# Side-chain requirements of a minibinder against an Acidiphilium Hpt domain-containing protein

The site considered here, on an Hpt domain-containing protein from Acidiphilium, poses a problem of mixed chemistry. Its mostly helical surface presents proline, valine and methionine among acidic side chains, so a binder must cover nonpolar groups without stranding the neighbouring charges away from water or a partner. All structures and binding effects described below are predicted by computation, and none has been measured in a laboratory.

Target sequence: MTDEPQKHAETLIRTLEDNNHPEHAARFADVLSGNLVGTALLSALRELSDTLMAGVEALDPSAVVALEDFRLSVDRHLTAGGADEPPAAP

Starting minibinder, 87 residues: SVIAEADRILDSGLSDEEKVRRLIALLEGYFADQPRLVRLARRQISRHPAFMLSRKNFFEFLRVMERLRDRWRREARRAGGRPPLAD

Structure prediction before any mutation:
């Protein structure tokens, strides 16, 4: 259910590590390895990514791409969840 | 189109320094309504010319900037701003 945004989060973590942003990468990894699941996990990761977006001019181009891909995947997941909801059952 | 003009610049016989200047000017015009994206384009193309002068990398980054522009325009509408639509 949350597989695509988590894959994008993992890609973002690798990209941050590869581009000398280990502190940011560790923060994302800590949230992924924590106790949050589902939309709570995605919301926490999305909120954490706001810090990166606030300073996006300081990121390498590959990190900018990975950051936006992650944030888009979260937004799509949250929107698609409503659009993909099956008809109500009694 | 921005894609066609960027292709012409990237395929040109111009120096890398001149390609950088022309790509920056192109994106300054294309993203003029988003000063933050103008600043992002200037910084990223200037600081990472080898990455940004690759056609694949440049267009991947351009698509990300277009997504950011669309997102920030939507956010402005929710904050009470008018969409930039022609009547």
């Amino acid at each position: 259910m949350t597989d695509e945004p988590q894959k994008h989060a993992e890609t973002l973590i690798r990209t941050l590590e590869d581009n000398n942003h280990p502190e940011h990468a560790a923060r994302f990894a800590d949230v992924l390895s924590g106790n949050l699941v589902g939309t709570a996990l995605l919301s926490a990761l999305r909120e954490l990514s706001d810090t990166l977006m606030a300073g996006v001019e300081a990121l390498d181009p590959s990190a900018v791409v990975a950051l936006e891909d992650f944030r888009l995947s979260v937004d799509r997941h949250l929107t698609a969840g409503g659009a993909d909801e099956p008809p109500a059952a009694p | 189109s921005v894609i066609a003009e960027a292709d012409r610049i990237l395929d040109s016989g111009l120096s890398d320094e001149e390609k950088v200047r022309r790509l920056i000017a192109l994106l300054e015009g294309y993203f003029a309504d988003q000063p933050r994206l103008v600043r992002l384009a200037r910084r990223q193309i200037s600081r990472h010319p080898a990455f940004m002068l690759s056609r694949k990398n440049f267009f991947e980054f351009l698509r990300v900037m277009e997504r950011l522009r669309d997102r920030w325009r939507r956010e402005a509408r929710r904050a009470g701003g008018r969409p930039p639509l022609a009547d």

In the starting model, binder helix 3 places R36, L40, R43 and Q44 along the target stretch from M53 to P61. The binder's loop residue H48 and helix 4 residues F51 and M52 gather around target P61, while helix 5 runs past target V64, V65, E68 and L72. Each candidate is made from, and compared with, the best design so far.

1. L40R+R43K, in helix 3, is strongly disfavored by the calculation. In the starting design, binder L40 rests against target V56 and E57, and binder R43 hydrogen-bonds to the E57 backbone. The candidate has no reliable bound structure. Putting a charge in place of a packed leucine is a plausible cause, but its effect cannot be separated from that of the lysine.

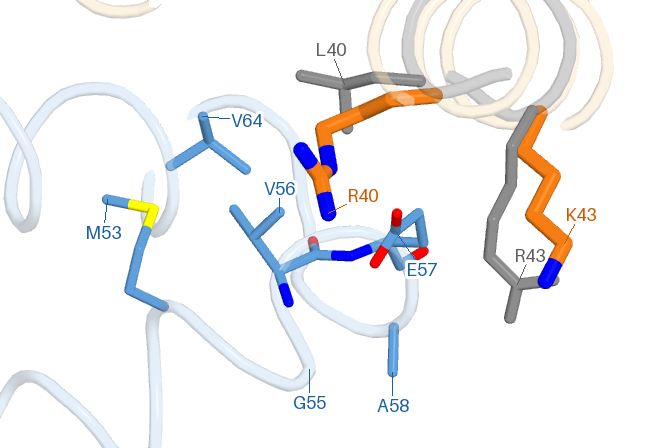
L40R+R43K near target V56 and E57, with old side chains in gray, new ones in orange and target residues in blue. Only one of the repeated predictions is pictured each time, with dashes for its possible hydrogen bonds; the discussion ignores those that don't recur across predictions.

2. V64L, in helix 5, is also heavily disfavored. The binder's valine fits against target V65 and E68, whereas the leucine variant cannot be placed with confidence. Both side chains are nonpolar, which suggests that size or branching matters here.

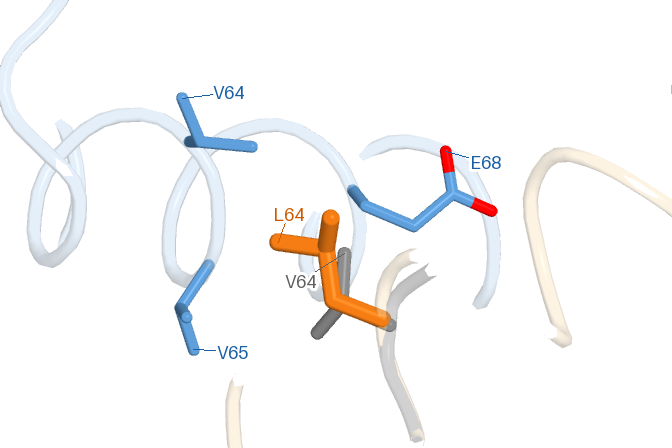
V64L beside target V64, V65 and E68.

3. The calculation strongly disfavors V64K at the same position, and no dependable pose emerges. Lysine could in principle pair with target E68, but a long, charged chain appears to be a poor substitute for the compact packing of valine.

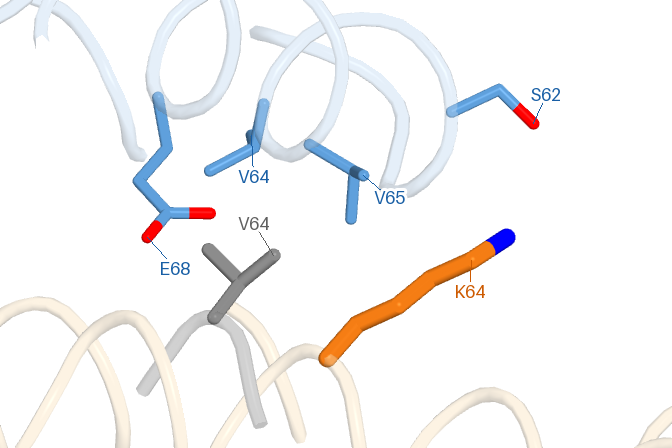
V64K with target S62, V64, V65 and E68.

4. M52F, in helix 4, is favored, and this candidate becomes the best design so far. Methionine and phenylalanine both lie against target P61, so the partner is unchanged. Aromatic faces often pack well on proline rings, and the more rigid phenylalanine probably makes better use of the same contact. The mutation is carried forward.

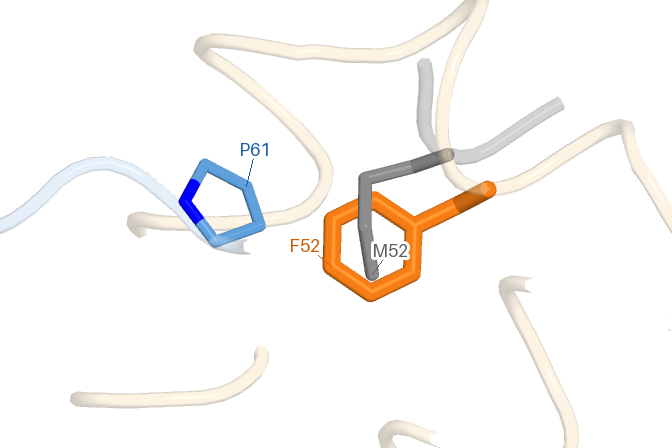
M52F beside target P61.

5. L68H+R71E, in helix 5, is disfavored by a wide margin. Beforehand, binder L68 touches target M53 and E68, and binder R71 forms salt bridges with target E68 and D75 while lying near target R46 and R71. The candidate yields no credible complex. Glutamate might relieve repulsion from those arginines, but it would face acids instead, and histidine makes a packing position more polar. Either change could be responsible.

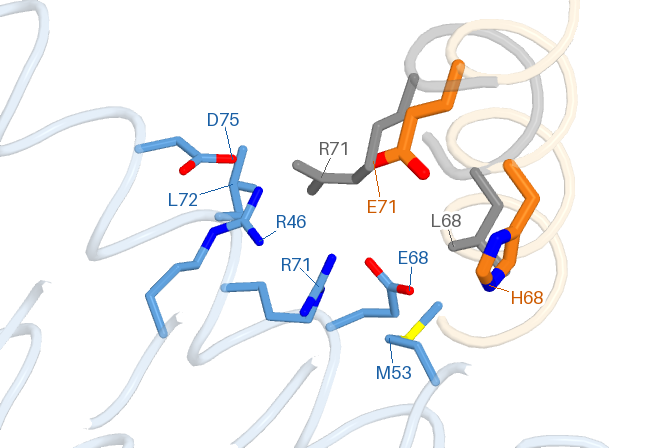
L68H+R71E among target R46, M53, E68, R71 and D75.

6. Q44R+L68S is strongly disfavored. Binder Q44, in helix 3, normally hydrogen-bonds to the backbone of target L59 and touches target P61, but the mutated binder has no well-defined placement. Arginine may not reproduce that bond's geometry, and serine offers little of the nonpolar surface that leucine presents to target M53. Their separate costs are unknown.

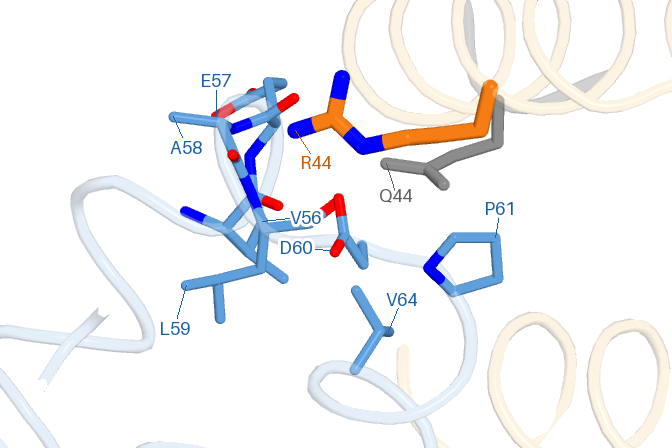
Q44R near target E57, L59 and P61.

7. With F51I+R71H, the calculation heavily disfavors the candidate. The mutations remove a helix 4 aromatic ring from beside target P61 and the arginine that pairs with target E68 and D75, and the binding mode becomes uncertain. Isoleucine lacks a flat face, while histidine is shorter than arginine and mostly neutral, so both may contribute.

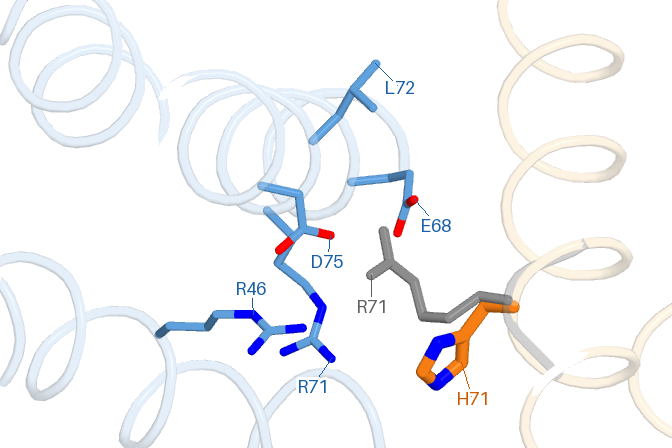
R71H near target R46, E68, R71 and D75.

8. R36Y, in helix 3, is strongly disfavored. The arginine hydrogen-bonds to the backbone of target M53 and A54 and forms a salt bridge with target E57. Tyrosine trades these for packing against target V56, and binder R71 also loses its bridge to target E68. The new contact apparently cannot repay the polar interactions given up.

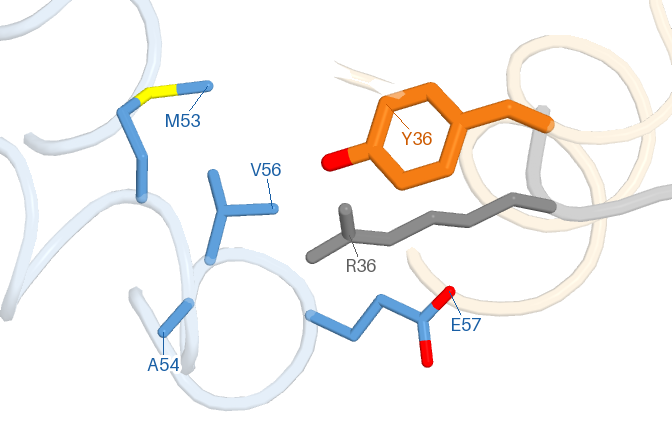
R36Y with target M53, A54, V56 and E57.

9. A25D+H48D is disfavored by a large margin. Binder position 25, in helix 2, has no lasting contact with the target in either form. Loop position 48 still touches target P61, but binder R36 loses its hydrogen bond to target A54. An aspartate near target D60 may be repelled, although an effect of A25D on the binder's own fold cannot be excluded.

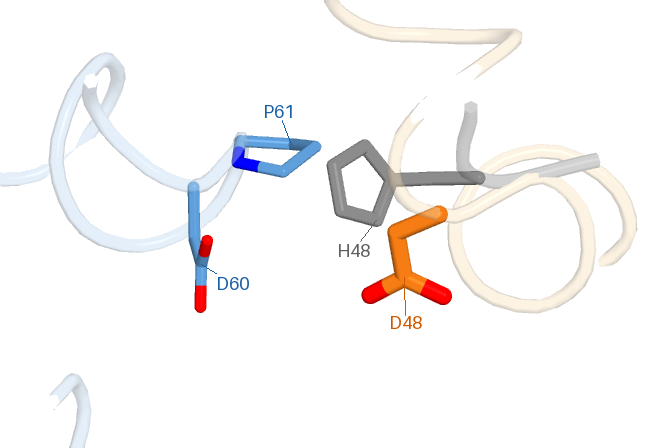
H48D beside target D60 and P61.

10. I3E, in helix 1, is probably disfavored. Neither isoleucine nor glutamate engages the target consistently at this position, so the contacts do not explain the result.

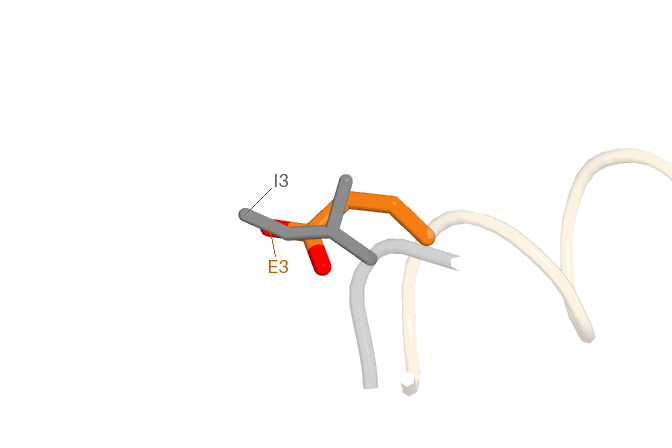
I3E, with no target residue near enough to be drawn.

11. The calculation strongly disfavors R36L and finds no trustworthy bound arrangement for it. Leucine suits a helix, but its side chain can neither donate hydrogen bonds to target M53 and A54 nor pair with target E57. As with tyrosine, the loss of arginine's polar contacts is the likely cost.

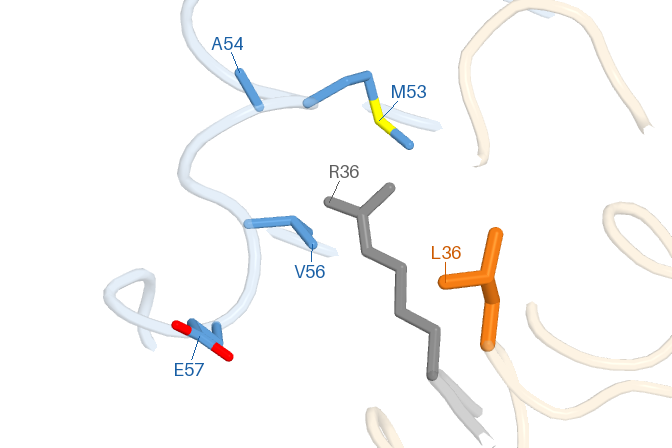
R36L near target M53, A54, V56 and E57.

12. R36K is disfavored, though less severely. Lysine retains the positive charge yet holds no persistent contact with the target, while binder R39 comes to rest against target E57. Charge alone thus seems insufficient, and the reach and hydrogen-bonding geometry of arginine's guanidinium group probably matter as well.

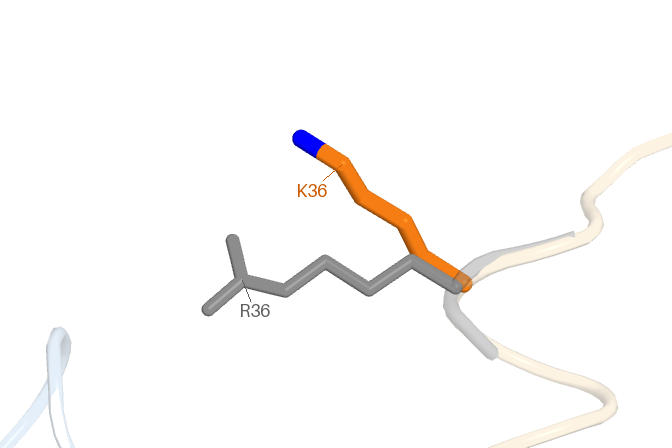
R36K, with the old binder laid onto the new pose and no target residue within drawing range.

13. V64L, now in the design carrying F52, is again heavily disfavored. Replacing the valine that lies against target V65 and E68 once more leaves the complex unresolved. The change in helix 4 evidently does not make the larger side chain acceptable.

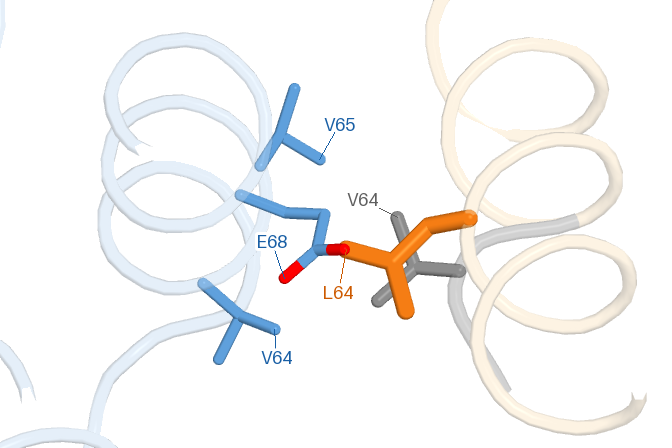
V64L next to target V64, V65 and E68.

14. E60A+F61Y, in helix 5, is favored by the calculation and becomes the best design so far. Binder position 60 still touches target V65, and the ring at position 61 still covers target P61, V64 and V65. Alanine removes a negative charge facing an acidic target, while tyrosine adds a hydroxyl that may suit a partly exposed site. Either could help, and the unchanged partners do not decide between them. Both are carried forward with M52F.

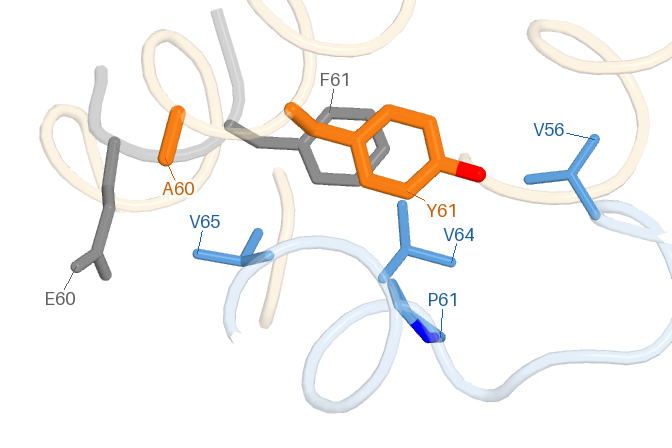
E60A+F61Y with target V56, P61, V64 and V65.

15. R36W is strongly disfavored. Tryptophan finds no stable partner, forfeiting the hydrogen bond to target A54 and the salt bridge with target E57. Elsewhere, binder Q44 gains contact with target P61 and binder R67 pairs with target D69, but binder V64 leaves target V64 and binder R71 approaches the like-charged target R46. The disturbance appears to spread across the interface.

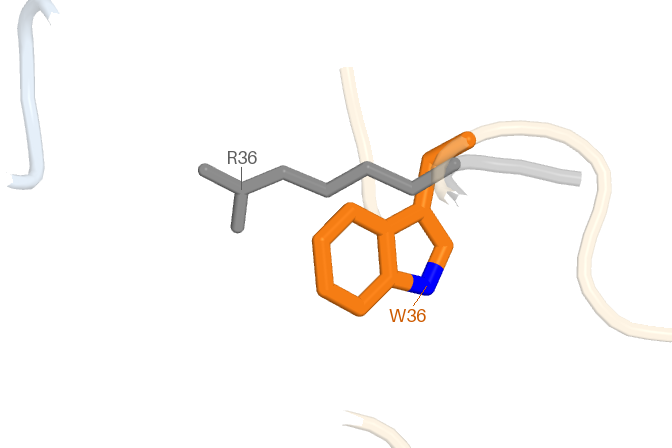
R36W, with the old binder overlaid on the new pose and no target residue close enough to show.

16. The calculation disfavors Q44F+Y61F. Phenylalanine at binder position 44 contacts target E57, P61 and V64 but gives up the hydrogen bond to the target L59 backbone. Position 61 keeps its partners on reverting to phenylalanine. The backbone bond may be worth more than the added packing, although losing the tyrosine hydroxyl could also account for the result.

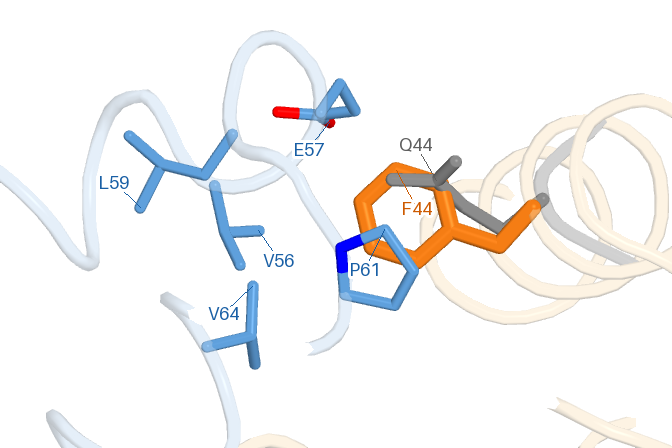
Q44F among target E57, L59, P61 and V64.

17. R36H+A60L is neither clearly favored nor disfavored, and is not carried forward. Histidine makes no sustained contact, whereas leucine extends the packing of position 60 from target V65 to E68 and D69. The binder shifts: its L40 leaves target V56 and E57, and its Q44 exchanges the bond to target L59 for contact with P61. Binder K56 and R63 gain salt bridges with target D69 and E68, respectively. These gains may offset the losses along helix 3, suggesting that reliance on R36 depends on the pose.

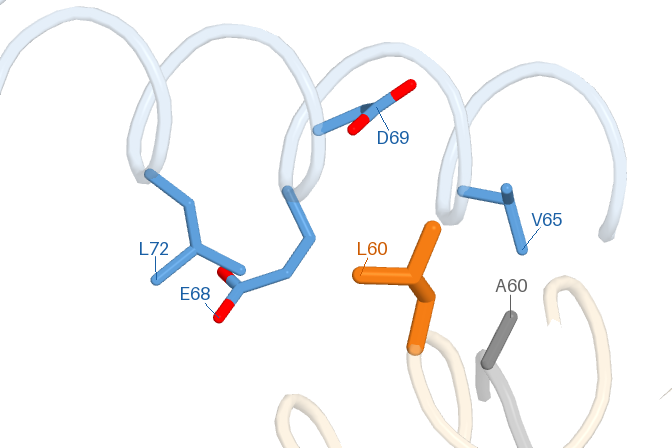
A60L with target V65, E68, D69 and L72.

18. F52Q is disfavored by a wide margin. Glutamine does not maintain the contact with target P61. Although binder Q44 now touches that proline, binder R36 loses its bond to target A54 and binder Y61 parts from target V64. Together with M52F, this points to a preference for a nonpolar side chain here, with phenylalanine the best of those tried.

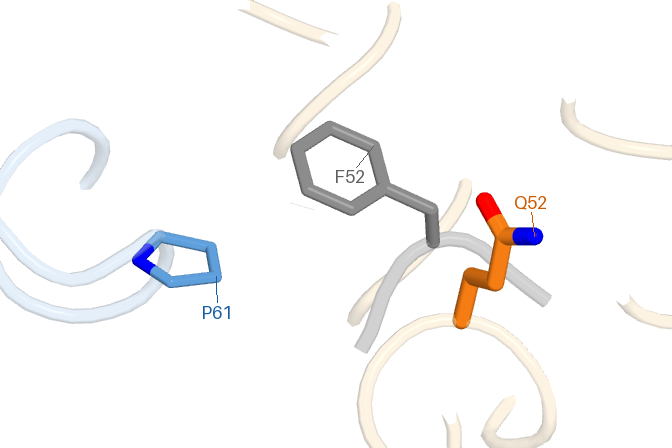
F52Q near target P61.

19. Q44E+V64R is strongly disfavored, and no convincing bound geometry is obtained. Glutamate lacks the amide with which glutamine donates a hydrogen bond to the target L59 backbone. Arginine brings bulk and charge to the place where the binder's valine meets target V64 and E68. Either mutation could be damaging, and the second echoes the results with leucine and lysine.

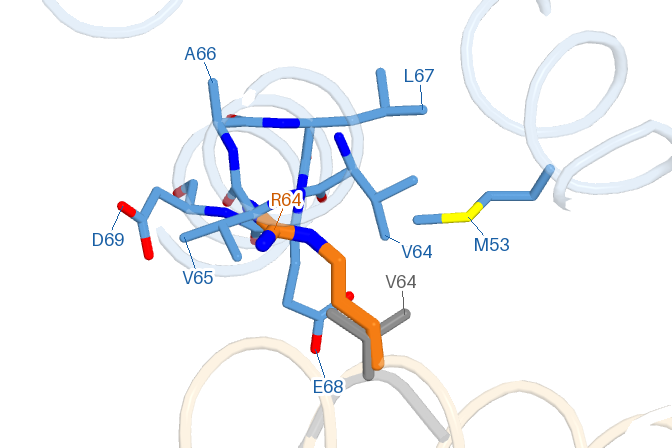
V64R near target V64, V65, E68 and D69.

The best design overall is candidate 14, which carries M52F+E60A+F61Y. The calculation strongly favors it over the starting design and predicts its interface with confidence.

Final sequence: SVIAEADRILDSGLSDEEKVRRLIALLEGYFADQPRLVRLARRQISRHPAFFLSRKNFFAYLRVMERLRDRWRREARRAGGRPPLAD

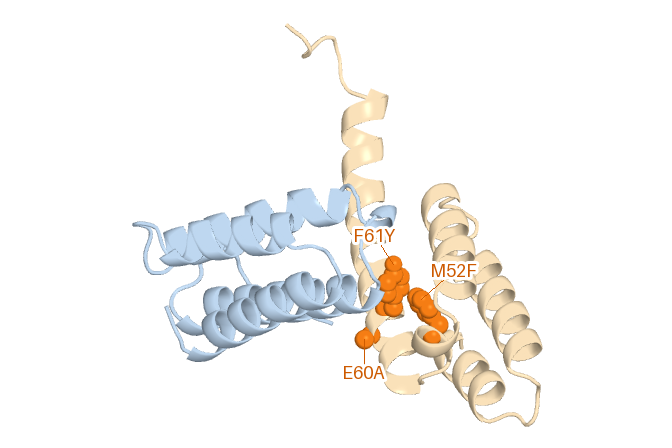
The whole final complex, with the target in pale blue, the binder in pale orange and the side chains of M52F+E60A+F61Y as orange spheres.

The predictions favor a binder that surrounds target P61 with rings, supplied here by H48, F51, F52 and Y61. The evidence is clearest at binder position 52, where phenylalanine outranks methionine and glutamine fares far worse than phenylalanine. Along helix 5, they favor a compact valine at position 64, against target V64 and E68, and the combination of A60 and Y61 over target V65. Binder R67 and R71 border this patch in the final model, forming salt bridges with target E68 and D50, although neither is tested alone.

On helix 3, the predictions favor arginine at position 36, which reaches both target E57 and the A54 backbone. Every single mutation there is disfavored, and histidine breaks even only in a shifted pose alongside A60L. Paired mutations give less direct support for keeping leucines at binder positions 40 and 68, and glutamine at 44 as a donor to the target L59 backbone. The changes to avoid are longer or charged side chains at binder position 64, a polar one at 52 and, more tentatively, new acids at 44, 48 or 71. In general, predicted binding is best when close nonpolar packing is achieved while the flanking hydrogen bonds and salt bridges are preserved.